# Shaping a nanobody against futalosine hydrolase

An isoleucine on a surface helix of Streptomyces futalosine hydrolase, the target in this design, offers a hydrophobic foothold among charged neighbours. The starting binder, a nanobody, rests tyrosine, valine and methionine side chains against it. All structures and binding outcomes described here are computed rather than measured.

Target sequence: MISAGIGGGFSGVVDVGGVVVADEIVAADLGAETADGFASVTDLGFGTVRHLPPPELVRAVADATGAVRGSVLTVSTVTGSAARASVLRKAHPRAAAEAMEGFGVAEAAVRLGVPVIEVRGVSNLVGPRERETWRIGDALGVLGDALGAMAPVIDRWRASL

Starting nanobody: QVQLVESGGGLVQAGDSLRLSCAASGRTDSIKLAGWFRQALGKEREFVAVISLSSGLSYYTDSVKGRFTISRDNAKNTVYLQMNSLKPEDTAVYYCARLNSVNGDGVMLPSRWDYWGQGTQVTVSS

Numbering is sequential along each chain and follows no antibody scheme. The isoleucine is target Ile136, and the nanobody reaches it from two binding loops, with Tyr59 of CDR2 and with Val107 and Met108 of CDR3. Each variant is made by mutating the incumbent, the best nanobody so far, and is judged against it.

1. Ser58→Leu alters a CDR2 serine that only grazes target Leu140. Once it is made, the binder is predicted to grip the target more loosely than the starting design does. The leucine makes no closer contact, so it probably adds hydrophobic surface without burying it. Ser58 stays.

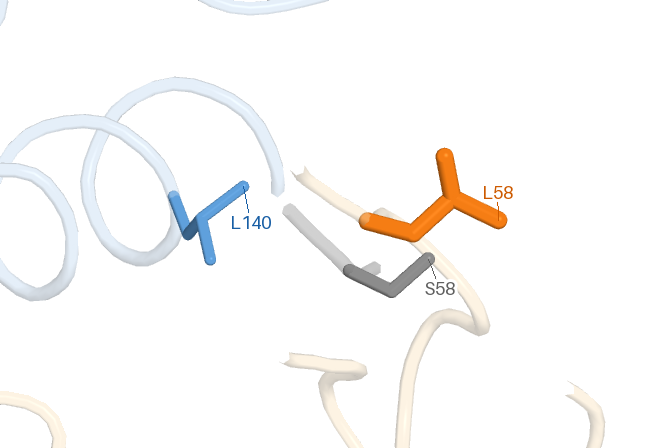
Ser58→Leu is shown beside target Leu140, with the old side chain gray, the new one orange and the target blue. Dashes in these pictures mark polar contacts in a single prediction; the text goes by what most predictions agree on, which may be fewer bonds.

2. Leu57→Tyr/Val102→Tyr/Asp105→His/Val107→Trp spans both loops. In CDR2, Leu57 lies against target Leu143 and Leu147. In CDR3, Val102 shares a backbone hydrogen bond with target Asp138, while Asp105 and Val107 touch target Arg135 and Ile136, respectively. Versus the incumbent, the variant is predicted to bind far worse. It cannot be placed reliably on the target. The larger rings may crowd the interface, but no single mutation can be blamed, and none is kept.

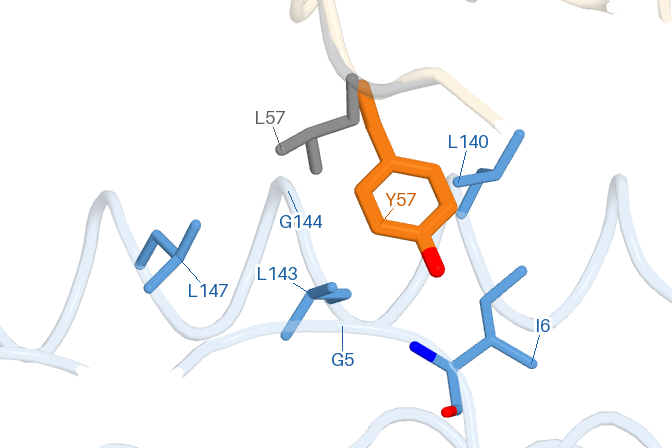
Leu57→Tyr is shown with the variant laid onto the earlier design's pose, near target Ile6, Leu140, Leu143 and Leu147.

3. Met108→Ile replaces a CDR3 methionine that rests on target Arg131, Glu132 and Ile136. This variant's affinity is estimated to be higher than the incumbent's. The isoleucine keeps the contacts with target Arg131 and Glu132 but no longer reaches Ile136. A stiffer, branched side chain may lose less freedom on settling against the hydrocarbon stems of these charged residues. Ile108 is carried forward.

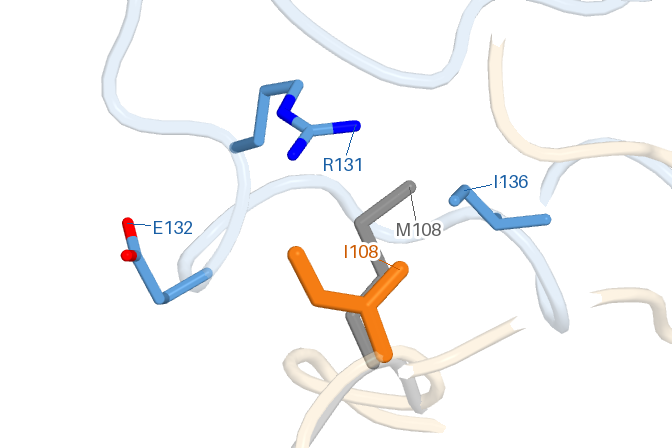
Met108→Ile is shown with target Arg131, Glu132 and Ile136.

4. Ile108→Asn puts an amide of similar size where isoleucine meets target Arg131 and Glu132. With this mutation, the binder is expected to hold the target much more loosely. No dependable bound arrangement emerges, so the new contacts are unknown, but the result suggests that the position needs a nonpolar side chain. Ile108 remains.

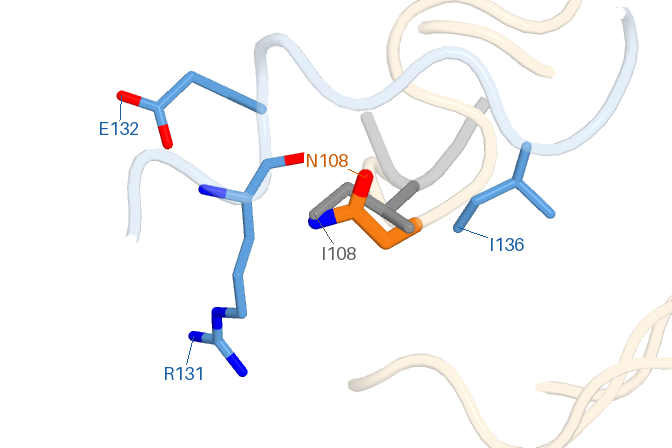
Ile108→Asn appears beside target Arg131, Glu132 and Ile136.

5. Asp105→Pro changes a CDR3 aspartate that, in the incumbent, touches target Thr133 and forms a salt bridge with target Arg135. The variant is predicted to bind better. Proline keeps the threonine contact and gives up the salt bridge, while binder Val102 recovers the backbone hydrogen bond with target Asp138 seen at the start. The proline ring restricts its own backbone and may hold the loop in a shape that suits the site. Pro105 joins the incumbent.

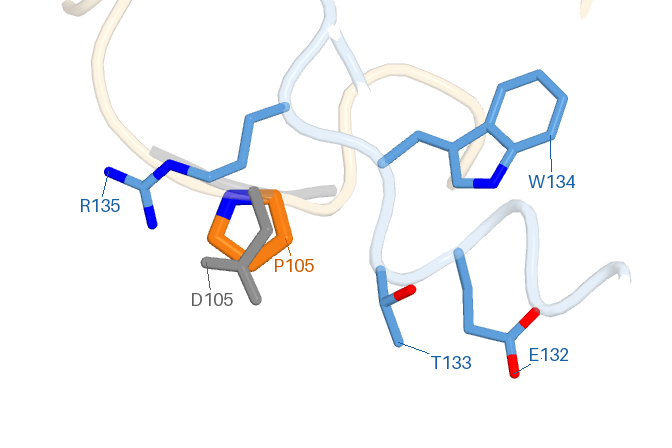
Asp105→Pro is shown with target Glu132, Thr133, Trp134 and Arg135.

6. Gly104→Gln adds a side chain to a CDR3 residue whose backbone hydrogen-bonds to target Asp138. The estimated affinity is lower than the incumbent's. That bond disappears, and the glutamine only brushes target Arg135 and Asp138. Binder Pro105 now touches target Arg135, and binder Gly106 gains a backbone bond with target Trp134, but these apparently do not compensate. Gly104 is retained.

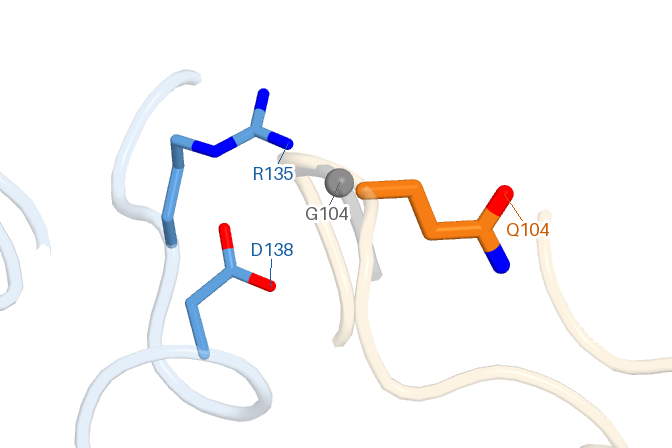
Gly104→Gln is drawn with target Arg135 and Asp138.

7. Ser55→Arg/Ser58→Thr/Tyr59→Phe/Val107→Ala mainly alters CDR2. Ser55 and Ser58 skim target Gly144 and Leu140, respectively; Tyr59 sits on target Ile6 and Ile136, and Val107 of CDR3 also meets the latter. Once these mutations are made, the modelled grip is far looser.

Arg55 lies against target Gly144 and hydrogen-bonds to its backbone, Thr58 remains peripheral, and Phe59 adds target Trp134 to the tyrosine's contacts. Binder Pro105 and Gly106 also gain contacts, but Ala107 scarcely reaches target Ile136. Lost hydrophobic packing there is a plausible cause, although the mutations cannot be separated. The incumbent stands.

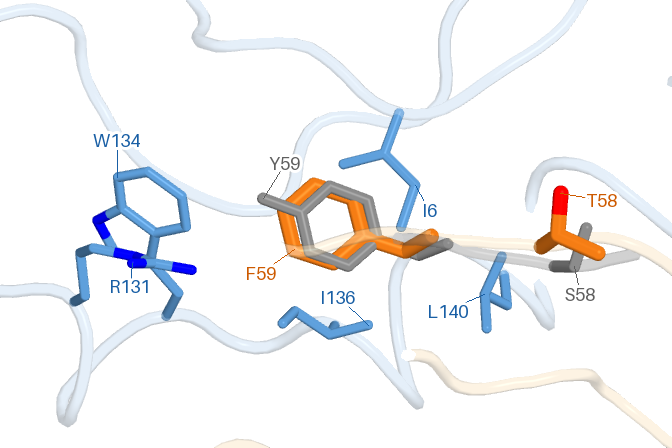
Tyr59→Phe and Ser58→Thr are shown with target Ile6, Arg131, Trp134, Ile136 and Leu140.

8. Gly106→Thr places a branched side chain on a CDR3 glycine that bonds, backbone to backbone, with target Glu132. Versus the incumbent, predicted binding is far worse. Threonine presses on target Glu132 and hydrogen-bonds to the backbone of target Trp134, but the original bond is gone, as is that between binder Gly104 and target Asp138. The added bulk probably displaces the loop, and the mutation is dropped.

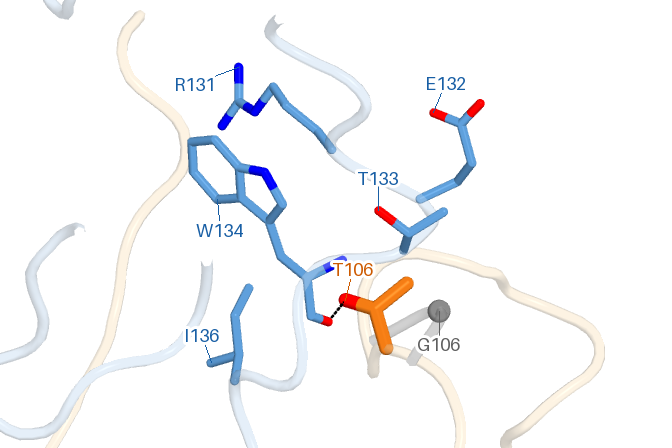
Gly106→Thr appears among target Arg131, Glu132, Thr133, Trp134 and Ile136.

9. Gly106→Arg gives the same backbone partner of target Glu132 a long, positive side chain. This variant's affinity is estimated to be lower than the incumbent's. The arginine lies on target Thr133, close to the like charge of target Arg135. Binder Pro105 trades its threonine contact for a backbone bond with target Gly137, and Ile108 reaches target Ile136, but Val102 lets go of target Gly137 and Asp138. Repulsion and a shifted loop may both contribute. Gly106 stays.

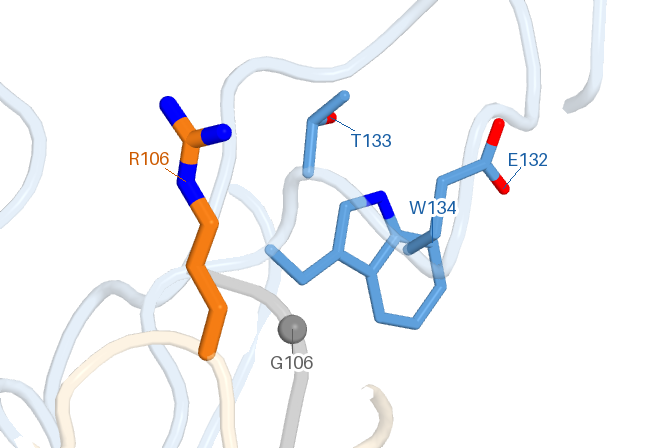
Gly106→Arg is shown with target Glu132, Thr133 and Trp134.

10. Ile108→Asp introduces a negative charge where isoleucine leans on target Arg131 and Glu132. After this change, the binder is expected to grip far more loosely. Aspartate forms a salt bridge with target Arg131, and binder Pro105 touches target Arg135, but the isoleucine's packing and the backbone bond from binder Gly106 to target Glu132 are lost. As with asparagine, a polar group seems a poor substitute for nonpolar contact. Ile108 is kept.

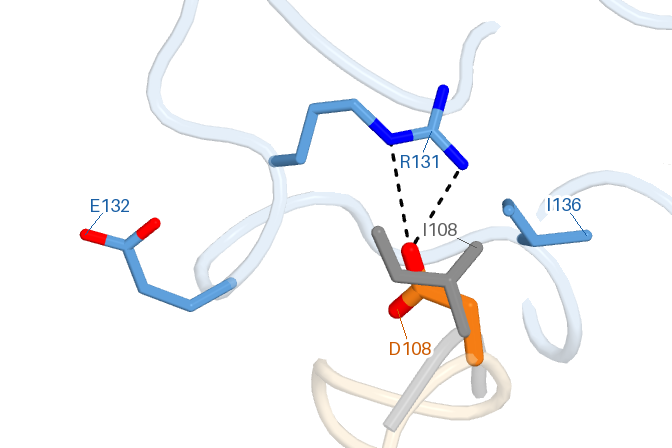
Ile108→Asp is drawn with target Arg131, Glu132 and Ile136.

11. Ser55→Gln lengthens a CDR2 side chain that just reaches target Gly144. The variant is predicted to bind about as well as the incumbent. Glutamine settles against that glycine and hydrogen-bonds to target Asp145. These gains may be offset by the cost of ordering a flexible side chain and stripping away its water. The incumbent is unchanged.

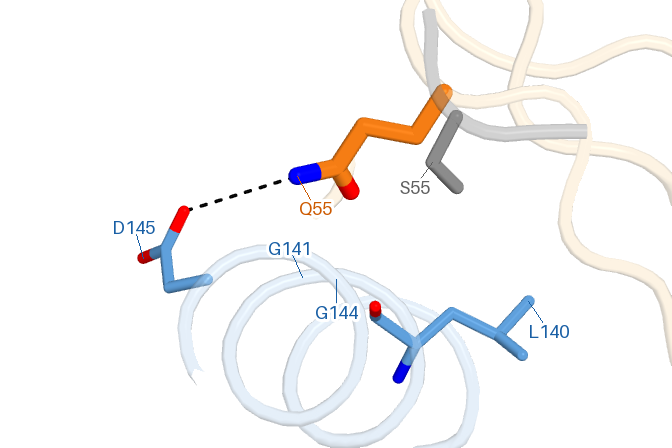
Ser55→Gln is shown with target Leu140, Gly141, Gly144 and Asp145.

12. Ser55→Leu replaces the same serine, in light contact with target Gly144, with a hydrophobic residue. The estimated affinity is far below the incumbent's. Leucine covers the glycine, as glutamine does, but its side chain cannot hydrogen-bond. Bulk here may be tolerated only when it brings a polar partner for nearby groups such as target Asp145. The leucine is discarded.

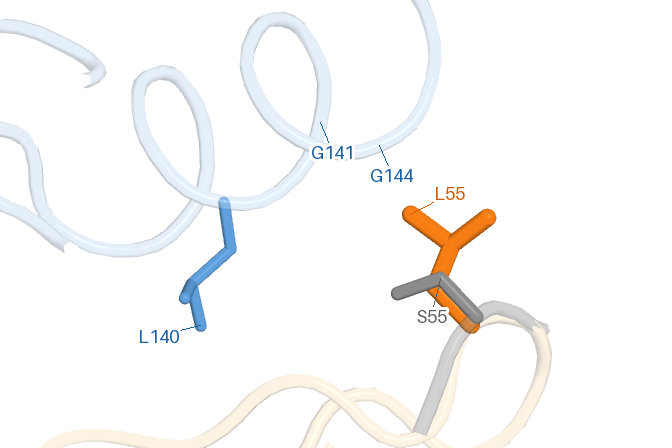
Ser55→Leu appears beside target Leu140, Gly141 and Gly144.

13. Ser54→Gly/Ser55→His/Val102→Ser/Ser111→Glu involves both loops. Ser54 in CDR2 and Ser111 in CDR3 have no lasting contact with the target, Ser55 grazes target Gly144, and Val102 rests on target Gly137 while sharing a backbone bond with target Asp138. Once these mutations are made, the binder is predicted to grip more tightly.

His55 lies along target Gly141, Gly144 and Asp145 and hydrogen-bonds to the aspartate. Ser102 preserves the valine's contacts, while Gly54 and Glu111 remain unengaged. The target's glycines plausibly leave room on the helix for a flat, polar ring, but no variant isolates the histidine's contribution. All four mutations are carried forward.

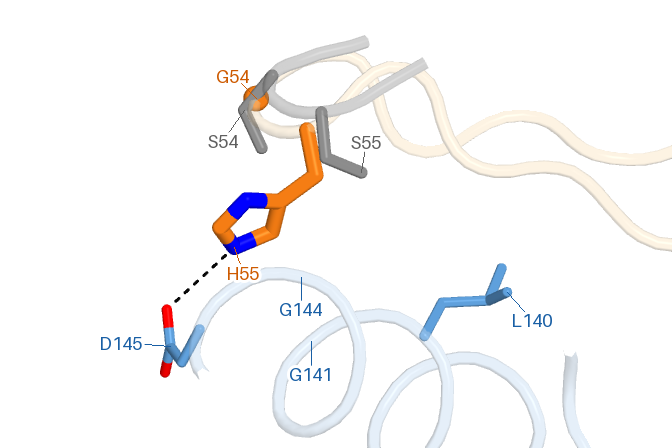
Ser55→His and Ser54→Gly are shown with target Leu140, Gly141, Gly144 and Asp145.

14. Gly104→Ala adds a methyl group to the glycine whose backbone bonds to target Asp138. Versus the new incumbent, computed binding is far worse. Alanine loses the bond and only skims target Arg135 and Asp138. Binder Gly106 gains a backbone bond with target Trp134, but Asp62 in the binder's framework loses a salt bridge with target Arg129. Together with the glutamine result, this suggests that the loop needs a backbone shape or close approach best supplied by glycine. Gly104 stays.

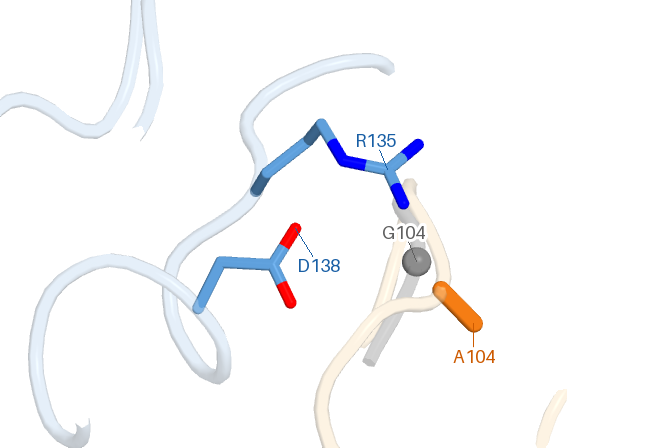
Gly104→Ala is drawn with target Arg135 and Asp138.

15. Pro105→Leu exchanges the ring resting on target Thr133 for an open hydrophobic chain. This variant's affinity is estimated to be much lower than the incumbent's. Leucine still touches the threonine, but binder Ser102 loses its packing against target Gly137. Proline's value therefore seems to lie more in backbone restraint than in hydrophobic contact. Pro105 is retained.

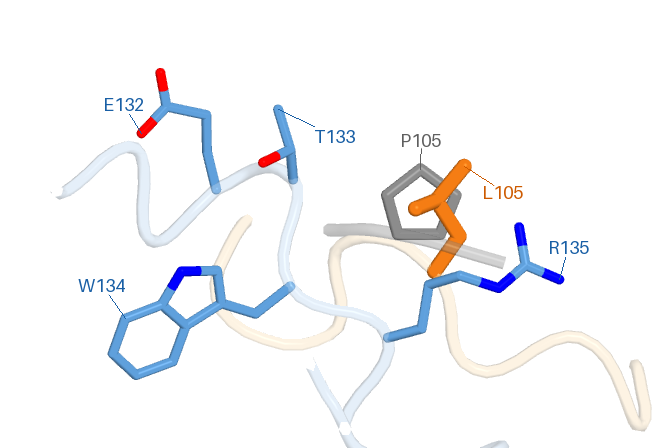
Pro105→Leu is shown with target Glu132, Thr133, Trp134 and Arg135.

16. Gly106→Lys puts a flexible, positive side chain on the glycine bonded to the backbone of target Glu132. With it, the binder is expected to hold the target more loosely. Like arginine, lysine lies on target Thr133 near the positive Arg135, and binder Pro105 and Ile108 gain contacts with target Gly137 and Ile136, respectively. Binder Ser102, however, releases target Gly137 and Asp138, and His55 leaves target Gly141. Repulsion and loop displacement are again likely, and Gly106 remains.

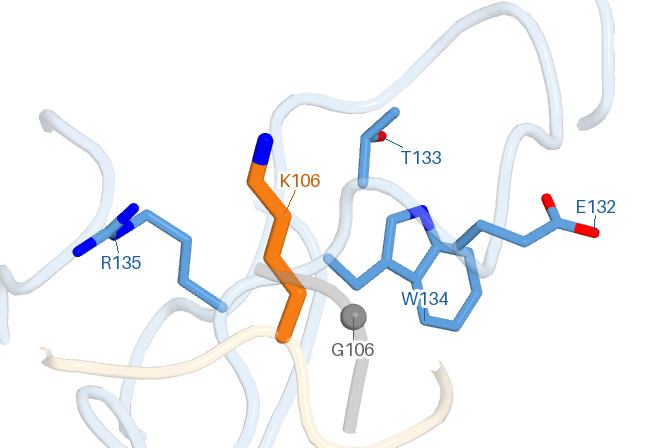
Gly106→Lys appears with target Glu132, Thr133, Trp134 and Arg135.

17. Pro105→Trp sets a large aromatic group where proline meets target Thr133. Versus the incumbent, the variant is predicted to bind far worse. Tryptophan rests instead on target Arg135, to which binder Asn103 now hydrogen-bonds. Meanwhile, binder Ser102 parts from target Gly137 and Asp138, and Gly106 loses its backbone bond with target Glu132. The new contacts apparently cannot repay the disturbed backbone fit. Pro105 is kept.

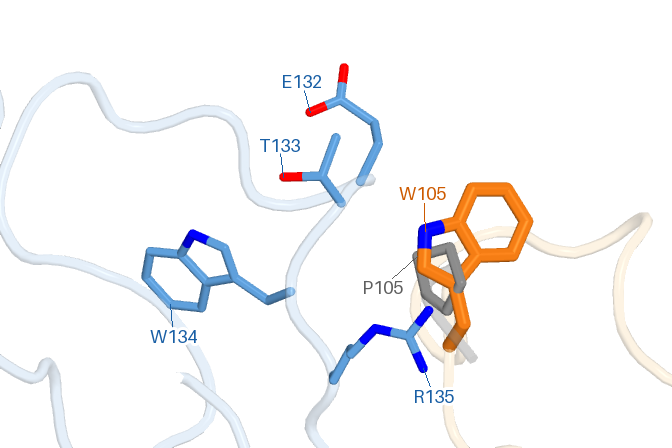
Pro105→Trp is drawn with target Glu132, Thr133, Trp134 and Arg135.

18. His55→Ser/Leu57→Arg/Pro105→Ser/Ile108→Asp changes contacts across the site. His55 lies on target Gly141, Gly144 and Asp145, Leu57 on target Leu143 and Leu147, Pro105 on target Thr133, and Ile108 on target Arg131 and Glu132. The estimated affinity is far lower than the incumbent's. The modelled complex is too uncertain to assign contacts. Asp108 is already unfavorable alone, and a charge facing the target's leucines may add to the penalty, but the shares are unknown. None of these mutations is adopted.

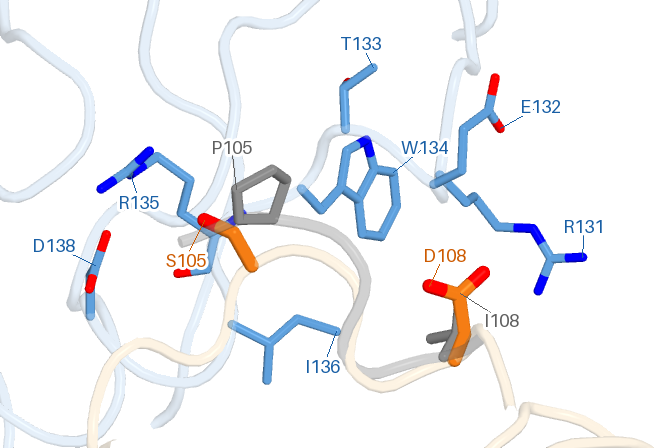
Pro105→Ser and Ile108→Asp are shown with the variant laid onto the earlier design's pose, near target Arg131, Glu132, Thr133, Arg135 and Ile136.

The best design overall is variant 13, which carries Ser54→Gly/Ser55→His/Val102→Ser/Asp105→Pro/Met108→Ile/Ser111→Glu. It is predicted to bind far better than the starting nanobody, and its interface is modelled with confidence.

Final nanobody: QVQLVESGGGLVQAGDSLRLSCAASGRTDSIKLAGWFRQALGKEREFVAVISLGHGLSYYTDSVKGRFTISRDNAKNTVYLQMNSLKPEDTAVYYCARLNSSNGPGVILPERWDYWGQGTQVTVSS

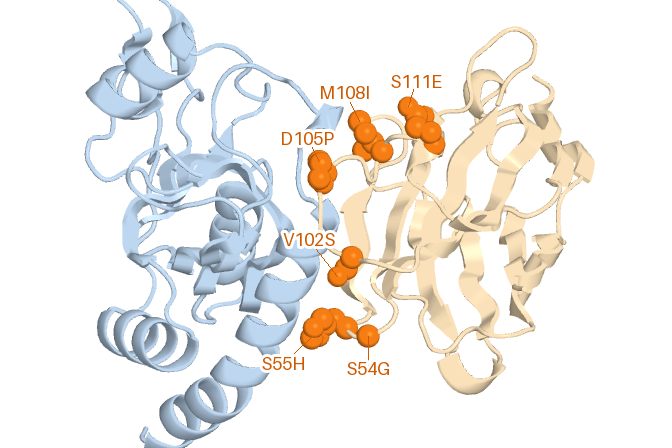
The whole final complex is shown with the target pale blue, the binder pale orange and the side chains that differ from the start as orange spheres.

For this target, the predictions favor a CDR3 that binds largely through its backbone. Binder Ser102 and Gly104 hydrogen-bond to target Asp138, and Gly106 to target Glu132. Glycine is preferred at 104 and 106, with proline between them, whereas valine and serine make the same contacts at 102.

Around this loop, the predictions favor nonpolar packing, with binder Ile108 against target Arg131 and Glu132. The best design also keeps Leu57 on target Leu143 and Leu147, Tyr59 on target Ile6 and Ile136, Val107 on target Ile136, and Leu109 on target Glu132, although none of these is varied alone. Binder position 55 suits a polar residue, possibly best a histidine that reaches target Asp145. In the framework, Asp62 and Lys65 supply salt bridges to target Arg129 and Glu101.

The predictions argue against giving the binder side chains at 104 or 106, leucine or tryptophan at 105, asparagine or aspartate at 108, and leucine at 55 or 58. They also discourage any new contact gained at the expense of the backbone hydrogen bonds to target Glu132 and Asp138.